Client: My target is the zinc finger of a Sphingomonas IS204/IS1001/IS1096/IS1165 transposase: MGANTRLDSLSDLIKHKANVKLICPCGRVHIFDAERLNRYALLRSWNTQLEALRYRVRCTECQGRGVRLKATPEPPTLADPFPRTEVEWKRLHRRLRG

My starting nanobody is: EVKLVESGGGLVQPGGSLRLSCAASGGIFSRAFIGWYRQTPGKQRDLVADISSKGSANYGDSVKGRFTISRDNTKNTVYLQMNSLKPEDTAVYYCARVDDEFRFPDEGSYDYWGQGTQVTVSS

Co-folded model of the target and the binder:
Amino acid sequence: MGANTRLDSLSDLIKHKANVKLICPCGRVHIFDAERLNRYALLRSWNTQLEALRYRVRCTECQGRGVRLKATPEPPTLADPFPRTEVEWKRLHRRLRG
Amino acid sequence: EVKLVESGGGLVQPGGSLRLSCAASGGIFSRAFIGWYRQTPGKQRDLVADISSKGSANYGDSVKGRFTISRDNTKNTVYLQMNSLKPEDTAVYYCARVDDEFRFPDEGSYDYWGQGTQVTVSS
Repeated sequence: MGANTRLDSLSDLIKHKANVKLICPCGRVHIFDAERLNRYALLRSWNTQLEALRYRVRCTECQGRGVRLKATPEPPTLADPFPRTEVEWKRLHRRLRG
Repeated sequence: EVKLVESGGGLVQPGGSLRLSCAASGGIFSRAFIGWYRQTPGKQRDLVADISSKGSANYGDSVKGRFTISRDNTKNTVYLQMNSLKPEDTAVYYCARVDDEFRFPDEGSYDYWGQGTQVTVSS
């Protein structure tokens, strides 16, 4: 990769086979699957730039808004909030509309 | 399977008090993030209060100073103490729960919702 390569958006991360590492100042860490997070964000009509996404997420332990998001090659944490099947995605879509 | 059951709603005069309960079953309650929302007919659900697994509370501007959210992990229950009630507080109150380590702070990020309990503030 050249020195000008940017990893600023979820589409950038997906293109480079990276995931999103979330780091809360309270010490909690989690890795979201970039593809499933991107699909979720698009369902919500959110800006998928990492700088924009950081303001959407909060830690459930401390409610902190200082969560950092960075690209990582590490695999996603197994327990995450995103659907894994089309049935689950359709259920989520309906819930978000209701 | 996670279930949420609200109780404690009712009819009360302005200036009165009510205490709502959200009894949760299933999952690991001590890790749960729980919120209270309210809705009047024809309007979107509004955040009333929420509470993190560590007990950190957040309140909507219209209820700050009058309402208190708390949790009791031994009873798997979240409470909403509502004081100095006004006619504007009339609504169906819903509790909601998400068990994820990180959440998106709006009603669409909650995985589980209760059936709601009616609160009516009227003289």

How does it sit?

Consultant: It has no reliable placement on the target. All structures and outcomes here are computed predictions, untested by experiment. Numbering runs sequentially along each chain, without an antibody scheme.

Client: What does D106Y in CDR3 do?

Consultant: It gives a predicted loss against the start, which remains the incumbent, our best design so far. Neither has a dependable pose, so contacts cannot explain it.

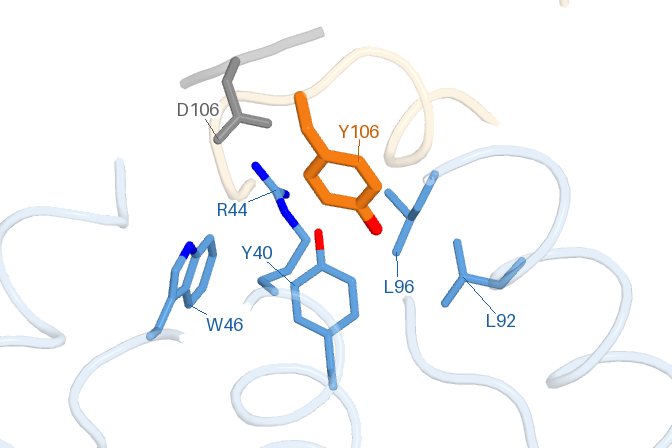
D106Y near target Y40, R44 and L96, with the old side chain gray, the new one orange and target residues blue. Throughout, dashed lines are the polar contacts of just the one model drawn; the description keeps to bonds found in a majority of the models.

Client: And F33Q in CDR1?

Consultant: Trading the aromatic ring for a polar amide is expected to reduce affinity. The placement stays uncertain.

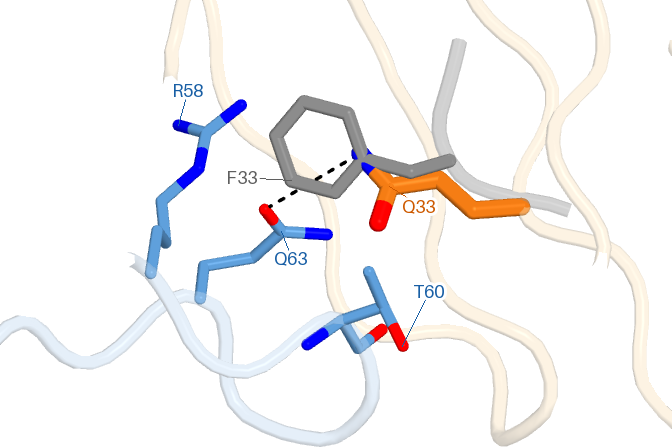
F33Q beside target R58, T60 and Q63.

Client: What about F33T?

Consultant: Also a predicted loss, with no settled pose. Two polar replacements both fare worse, which may mean this position prefers a large hydrophobic group.

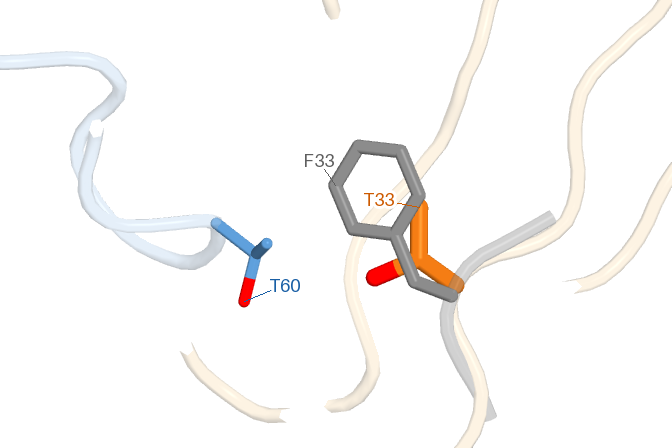
F33T near target T60, with the old binder overlaid on the new pose.

Client: How does K54Y in CDR2 fare?

Consultant: This mutant is expected to reduce affinity. A flexible positive side chain becomes aromatic, but there is no trustworthy interface to interpret.

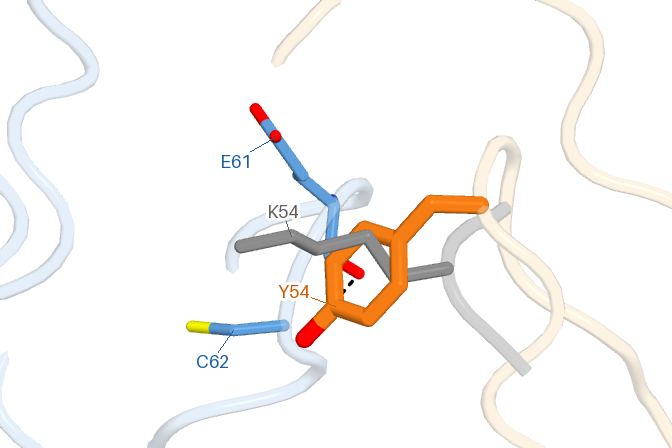
K54Y beside target E61 and C62.

Client: And D50H, in the same loop?

Consultant: Replacing the acid with histidine brings a predicted loss. The pose is still unresolved, leaving the cause open.

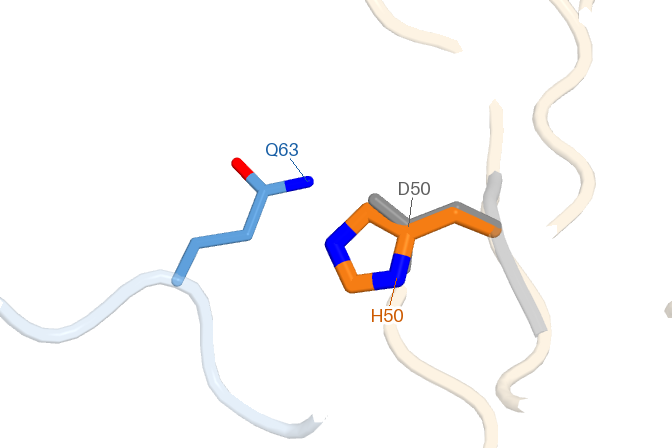
D50H near target Q63, with the old binder superimposed on the new pose.

Client: What about F102Q+R103D+D106E+Y110E?

Consultant: A predicted loss, so the start remains the incumbent. CDR3 sheds two aromatic rings and becomes more negative, but without a credible pose or separate swaps, no single cause emerges.

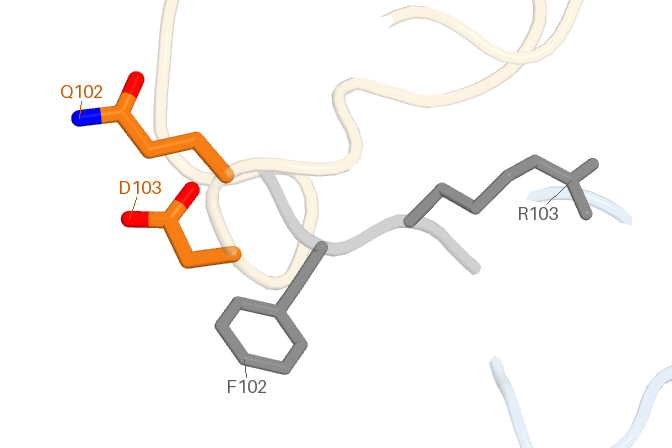
F102Q and R103D, with the old binder overlaid on the new pose and no target residue near enough to draw.

Client: What does E101K do?

Consultant: It gives a predicted gain and becomes the incumbent. The nanobody now has a defined pose. Its K101, in CDR3, rests against target R28 and H30 and makes backbone hydrogen bonds to target R28 and T60. Those bonds do not require lysine, so the benefit may come from the charge reversal or from how the loop settles.

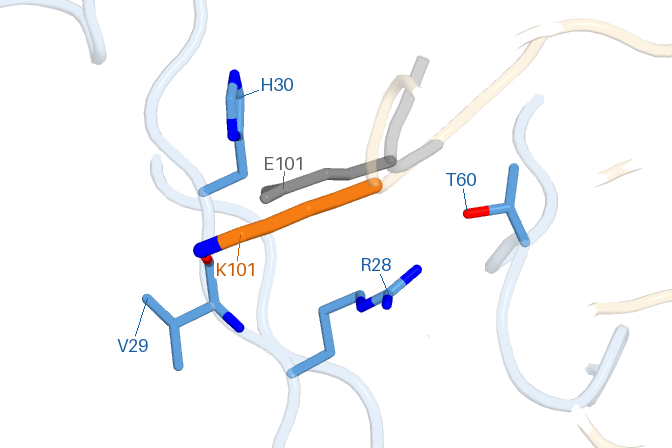
E101K among target R28, V29, H30 and T60.

Client: With K101 in place, what about D100H?

Consultant: It is expected to enhance affinity and is carried forward. Both residues make a backbone hydrogen bond to target T60 and lie against target P81, so the contacts do not explain the gain. Removing a negative charge near target D80 is one plausible reason.

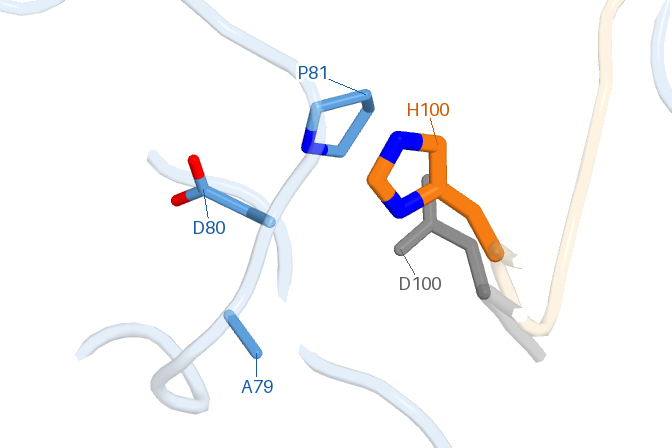
D100H beside target A79, D80 and P81.

Client: And I51L+D106W?

Consultant: A predicted gain, making this mutant the incumbent. Binder position 51, in CDR2, only grazes target Q63 either way. Binder D106 gives up a salt bridge to target R44, while W106 hydrogen-bonds to target Y40 and lies against R44, L92 and L96. Binder H100 also picks up contact with target D80. The broad indole plausibly suits those leucines, though neither swap is isolated.

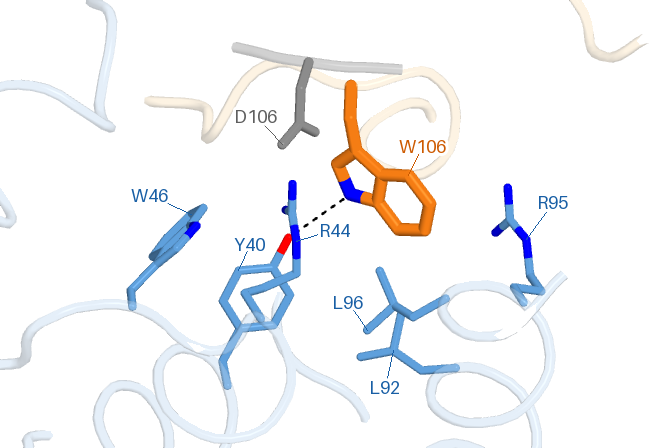
D106W among target Y40, R44, L92 and L96.

Client: How does L51I+H100Y+P105S+W106P compare?

Consultant: It shows a large predicted loss, and the incumbent stays. Binder P106 keeps only target R44 from tryptophan's partners. Binder S105 trades proline's contact with target R58 for a backbone bond to target R56. Binder Y100 adds contact with target A79 and a bond to the target's D80 backbone, while position 51 still skims target Q63.

Elsewhere, binder F102 reaches target F32, but CDR2 loses contacts with target E61 and Q63, binder F104 leaves target Y40, and binder R103 approaches the like-charged target R58. The cost may be spread across the interface.

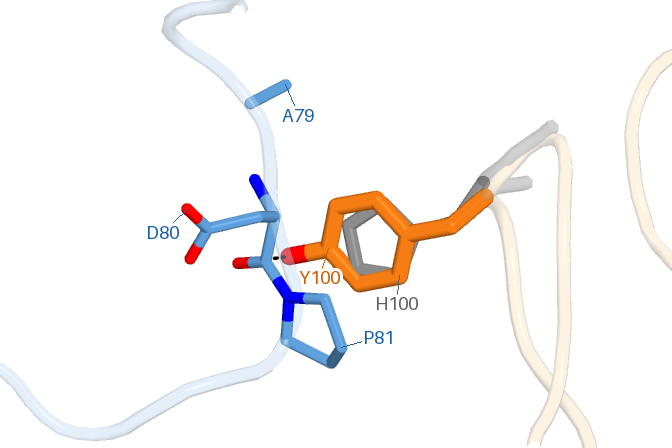
H100Y beside target A79, D80 and P81.

Client: What about G108H in CDR3?

Consultant: It is expected to reduce affinity and is not kept. Histidine leans on target R95, which glycine hardly reaches, but binder W106 loses its hydrogen bond to target Y40. The added bulk may disturb the nearby tryptophan.

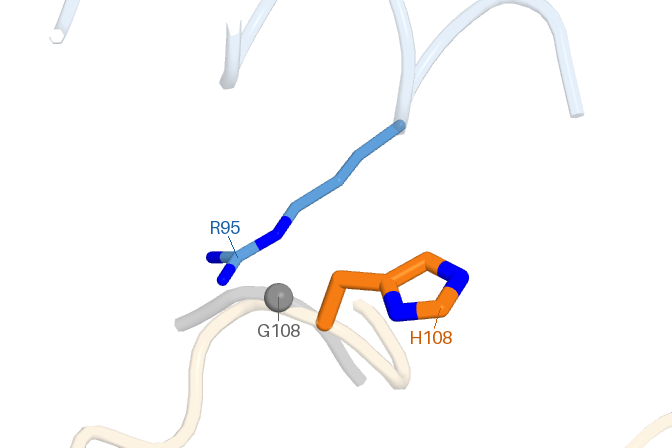
G108H beside target R95.

Client: And F33L+K101S+R103I+W106D?

Consultant: The predicted loss is large, so the incumbent holds. Binder L33 keeps target T60 but loses Q63. Binder S101 keeps its bonds to target T60 but lacks lysine's bonds to target R28 and V29. Binder I103 preserves arginine's contacts with target R58 and T60, and D106 exchanges tryptophan's contacts for the salt bridge to target R44. Binder S53 also loses its backbone bond to target T60, while binder F102 gains target F32. Thinner hydrogen bonding may matter, but blame cannot be assigned to one swap.

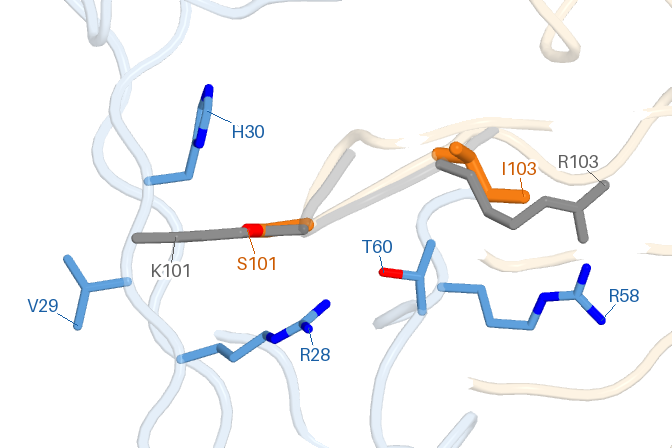
K101S and R103I near target R28, V29, H30, R58 and T60.

Client: What happens with H100Y+K101S?

Consultant: This pair is expected to reduce affinity sharply and is set aside. Binder Y100 again adds target A79 and a bond to the D80 backbone. Binder S101 touches target H30 but loses the bonds to R28 and V29. Binder F102 gains target F32, and binder G108 bonds to target R95, so new contacts alone do not ensure a better design. Every mutant carrying Y100 or S101 fares much worse, although neither swap appears alone.

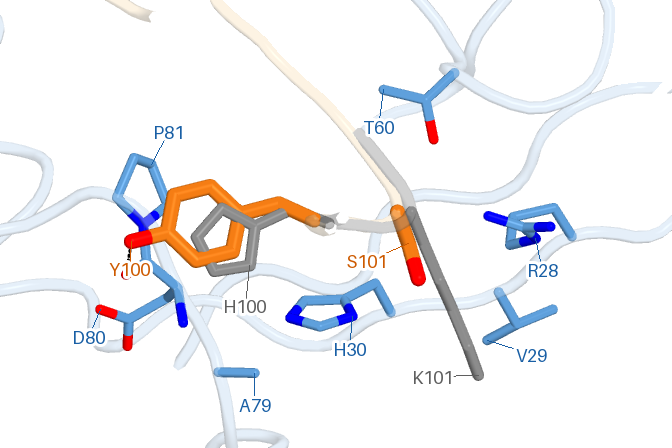
K101S and H100Y near target R28, V29, T60, D80 and P81.

Client: What about K54G+S56I+W106D+G108H?

Consultant: That is a predicted gain, and the new incumbent. Binder G54 loses lysine's packing and salt bridge with target E61 but keeps the backbone bond. Binder I56 replaces serine's hydrogen bond to target C62 with packing and retains target Q63. Binder S53 adds a bond to the target's T60 backbone, so CDR2 may fit this loop better.

In CDR3, D106 trades tryptophan's contacts for the salt bridge to target R44, H108 meets target L96, and F104 loses target Y40. Histidine may be easier to accommodate once tryptophan vacates target L96, which would fit its loss beside W106. Still, the credit belongs to the combination.

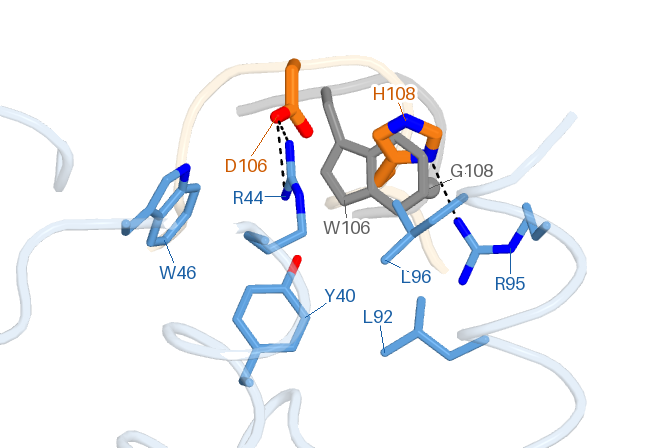
W106D and G108H among target Y40, R44, R95 and L96.

Client: How does F104L in CDR3 fare?

Consultant: It brings a large predicted loss and is dropped. Binder F104 nestles among target F32, L37, W46, R56, V57 and F82, whereas leucine reaches only target Y40 and F82. Binder P105 also loses target R58. New contacts from binder S53, R103 and D106, to target E61, R58 and Y40 respectively, do not compensate. This largely hydrophobic pocket appears to need the larger, flat ring.

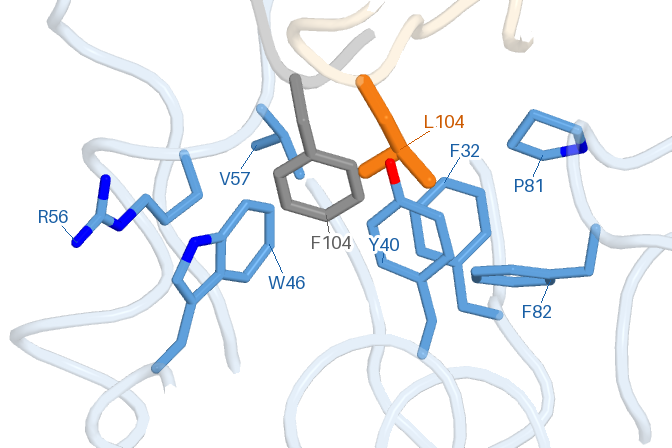
F104L among target F32, Y40, W46, V57 and F82.

Client: And S52T in CDR2?

Consultant: It is expected to reduce affinity, leaving the incumbent in place. Threonine keeps serine's contacts with target E61 and Q63, including the bond to the E61 backbone, and adds target T60. However, binder F33 and I56 both lose their hold on target Q63, suggesting that the extra methyl crowds a close fit.

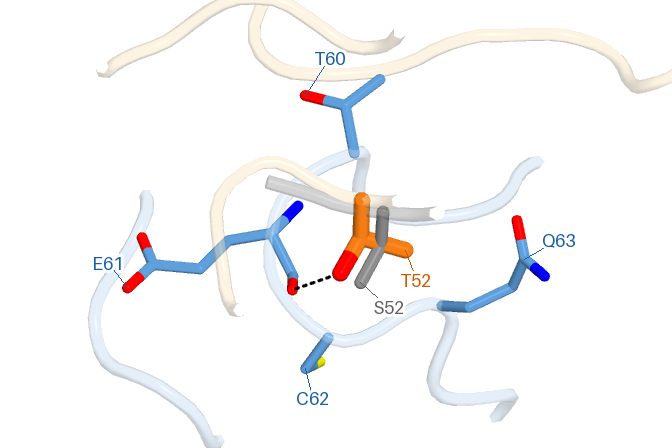
S52T beside target T60, E61, C62 and Q63.

Client: Which design ranks best overall?

Consultant: The mutant carrying I51L+K54G+S56I+D100H+E101K+G108H, a large predicted gain over the start with a confidently modelled interface: EVKLVESGGGLVQPGGSLRLSCAASGGIFSRAFIGWYRQTPGKQRDLVADLSSGGIANYGDSVKGRFTISRDNTKNTVYLQMNSLKPEDTAVYYCARVDHKFRFPDEHSYDYWGQGTQVTVSS

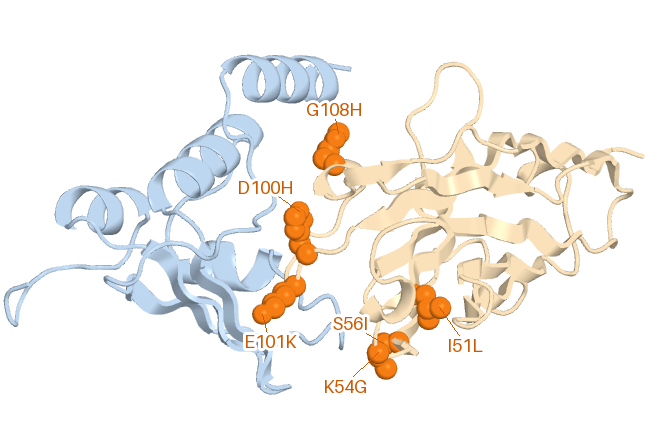
The final complex, with the target pale blue, the binder pale orange and side chains that differ from the start as orange spheres.

Client: So what does this target want from a binder?

Consultant: The predictions favor two aromatic anchors in CDR3. Binder F104 fills the pocket around target F32, W46 and F82. Binder F102 sits among target residues including L22, H30, V57 and V67, though its importance is inferred mainly from contacts. Around them, histidine at 100 and lysine at 101 are preferred to acids, and the backbone of binder residues 100, 101 and 103 bonds along target R58 and T60.

The target loop from T60 to Q63 is held by binder F33 and CDR2, with polar D50, small S52, S53 and G54, and hydrophobic I56. Against the target's helices, the favored binder pairings are D106 with H108, or W106 with G108.

The predictions argue against shrinking binder F104, branching at 52, polar replacements for F33, pairing W106 with H108, and combining Y100 with S101.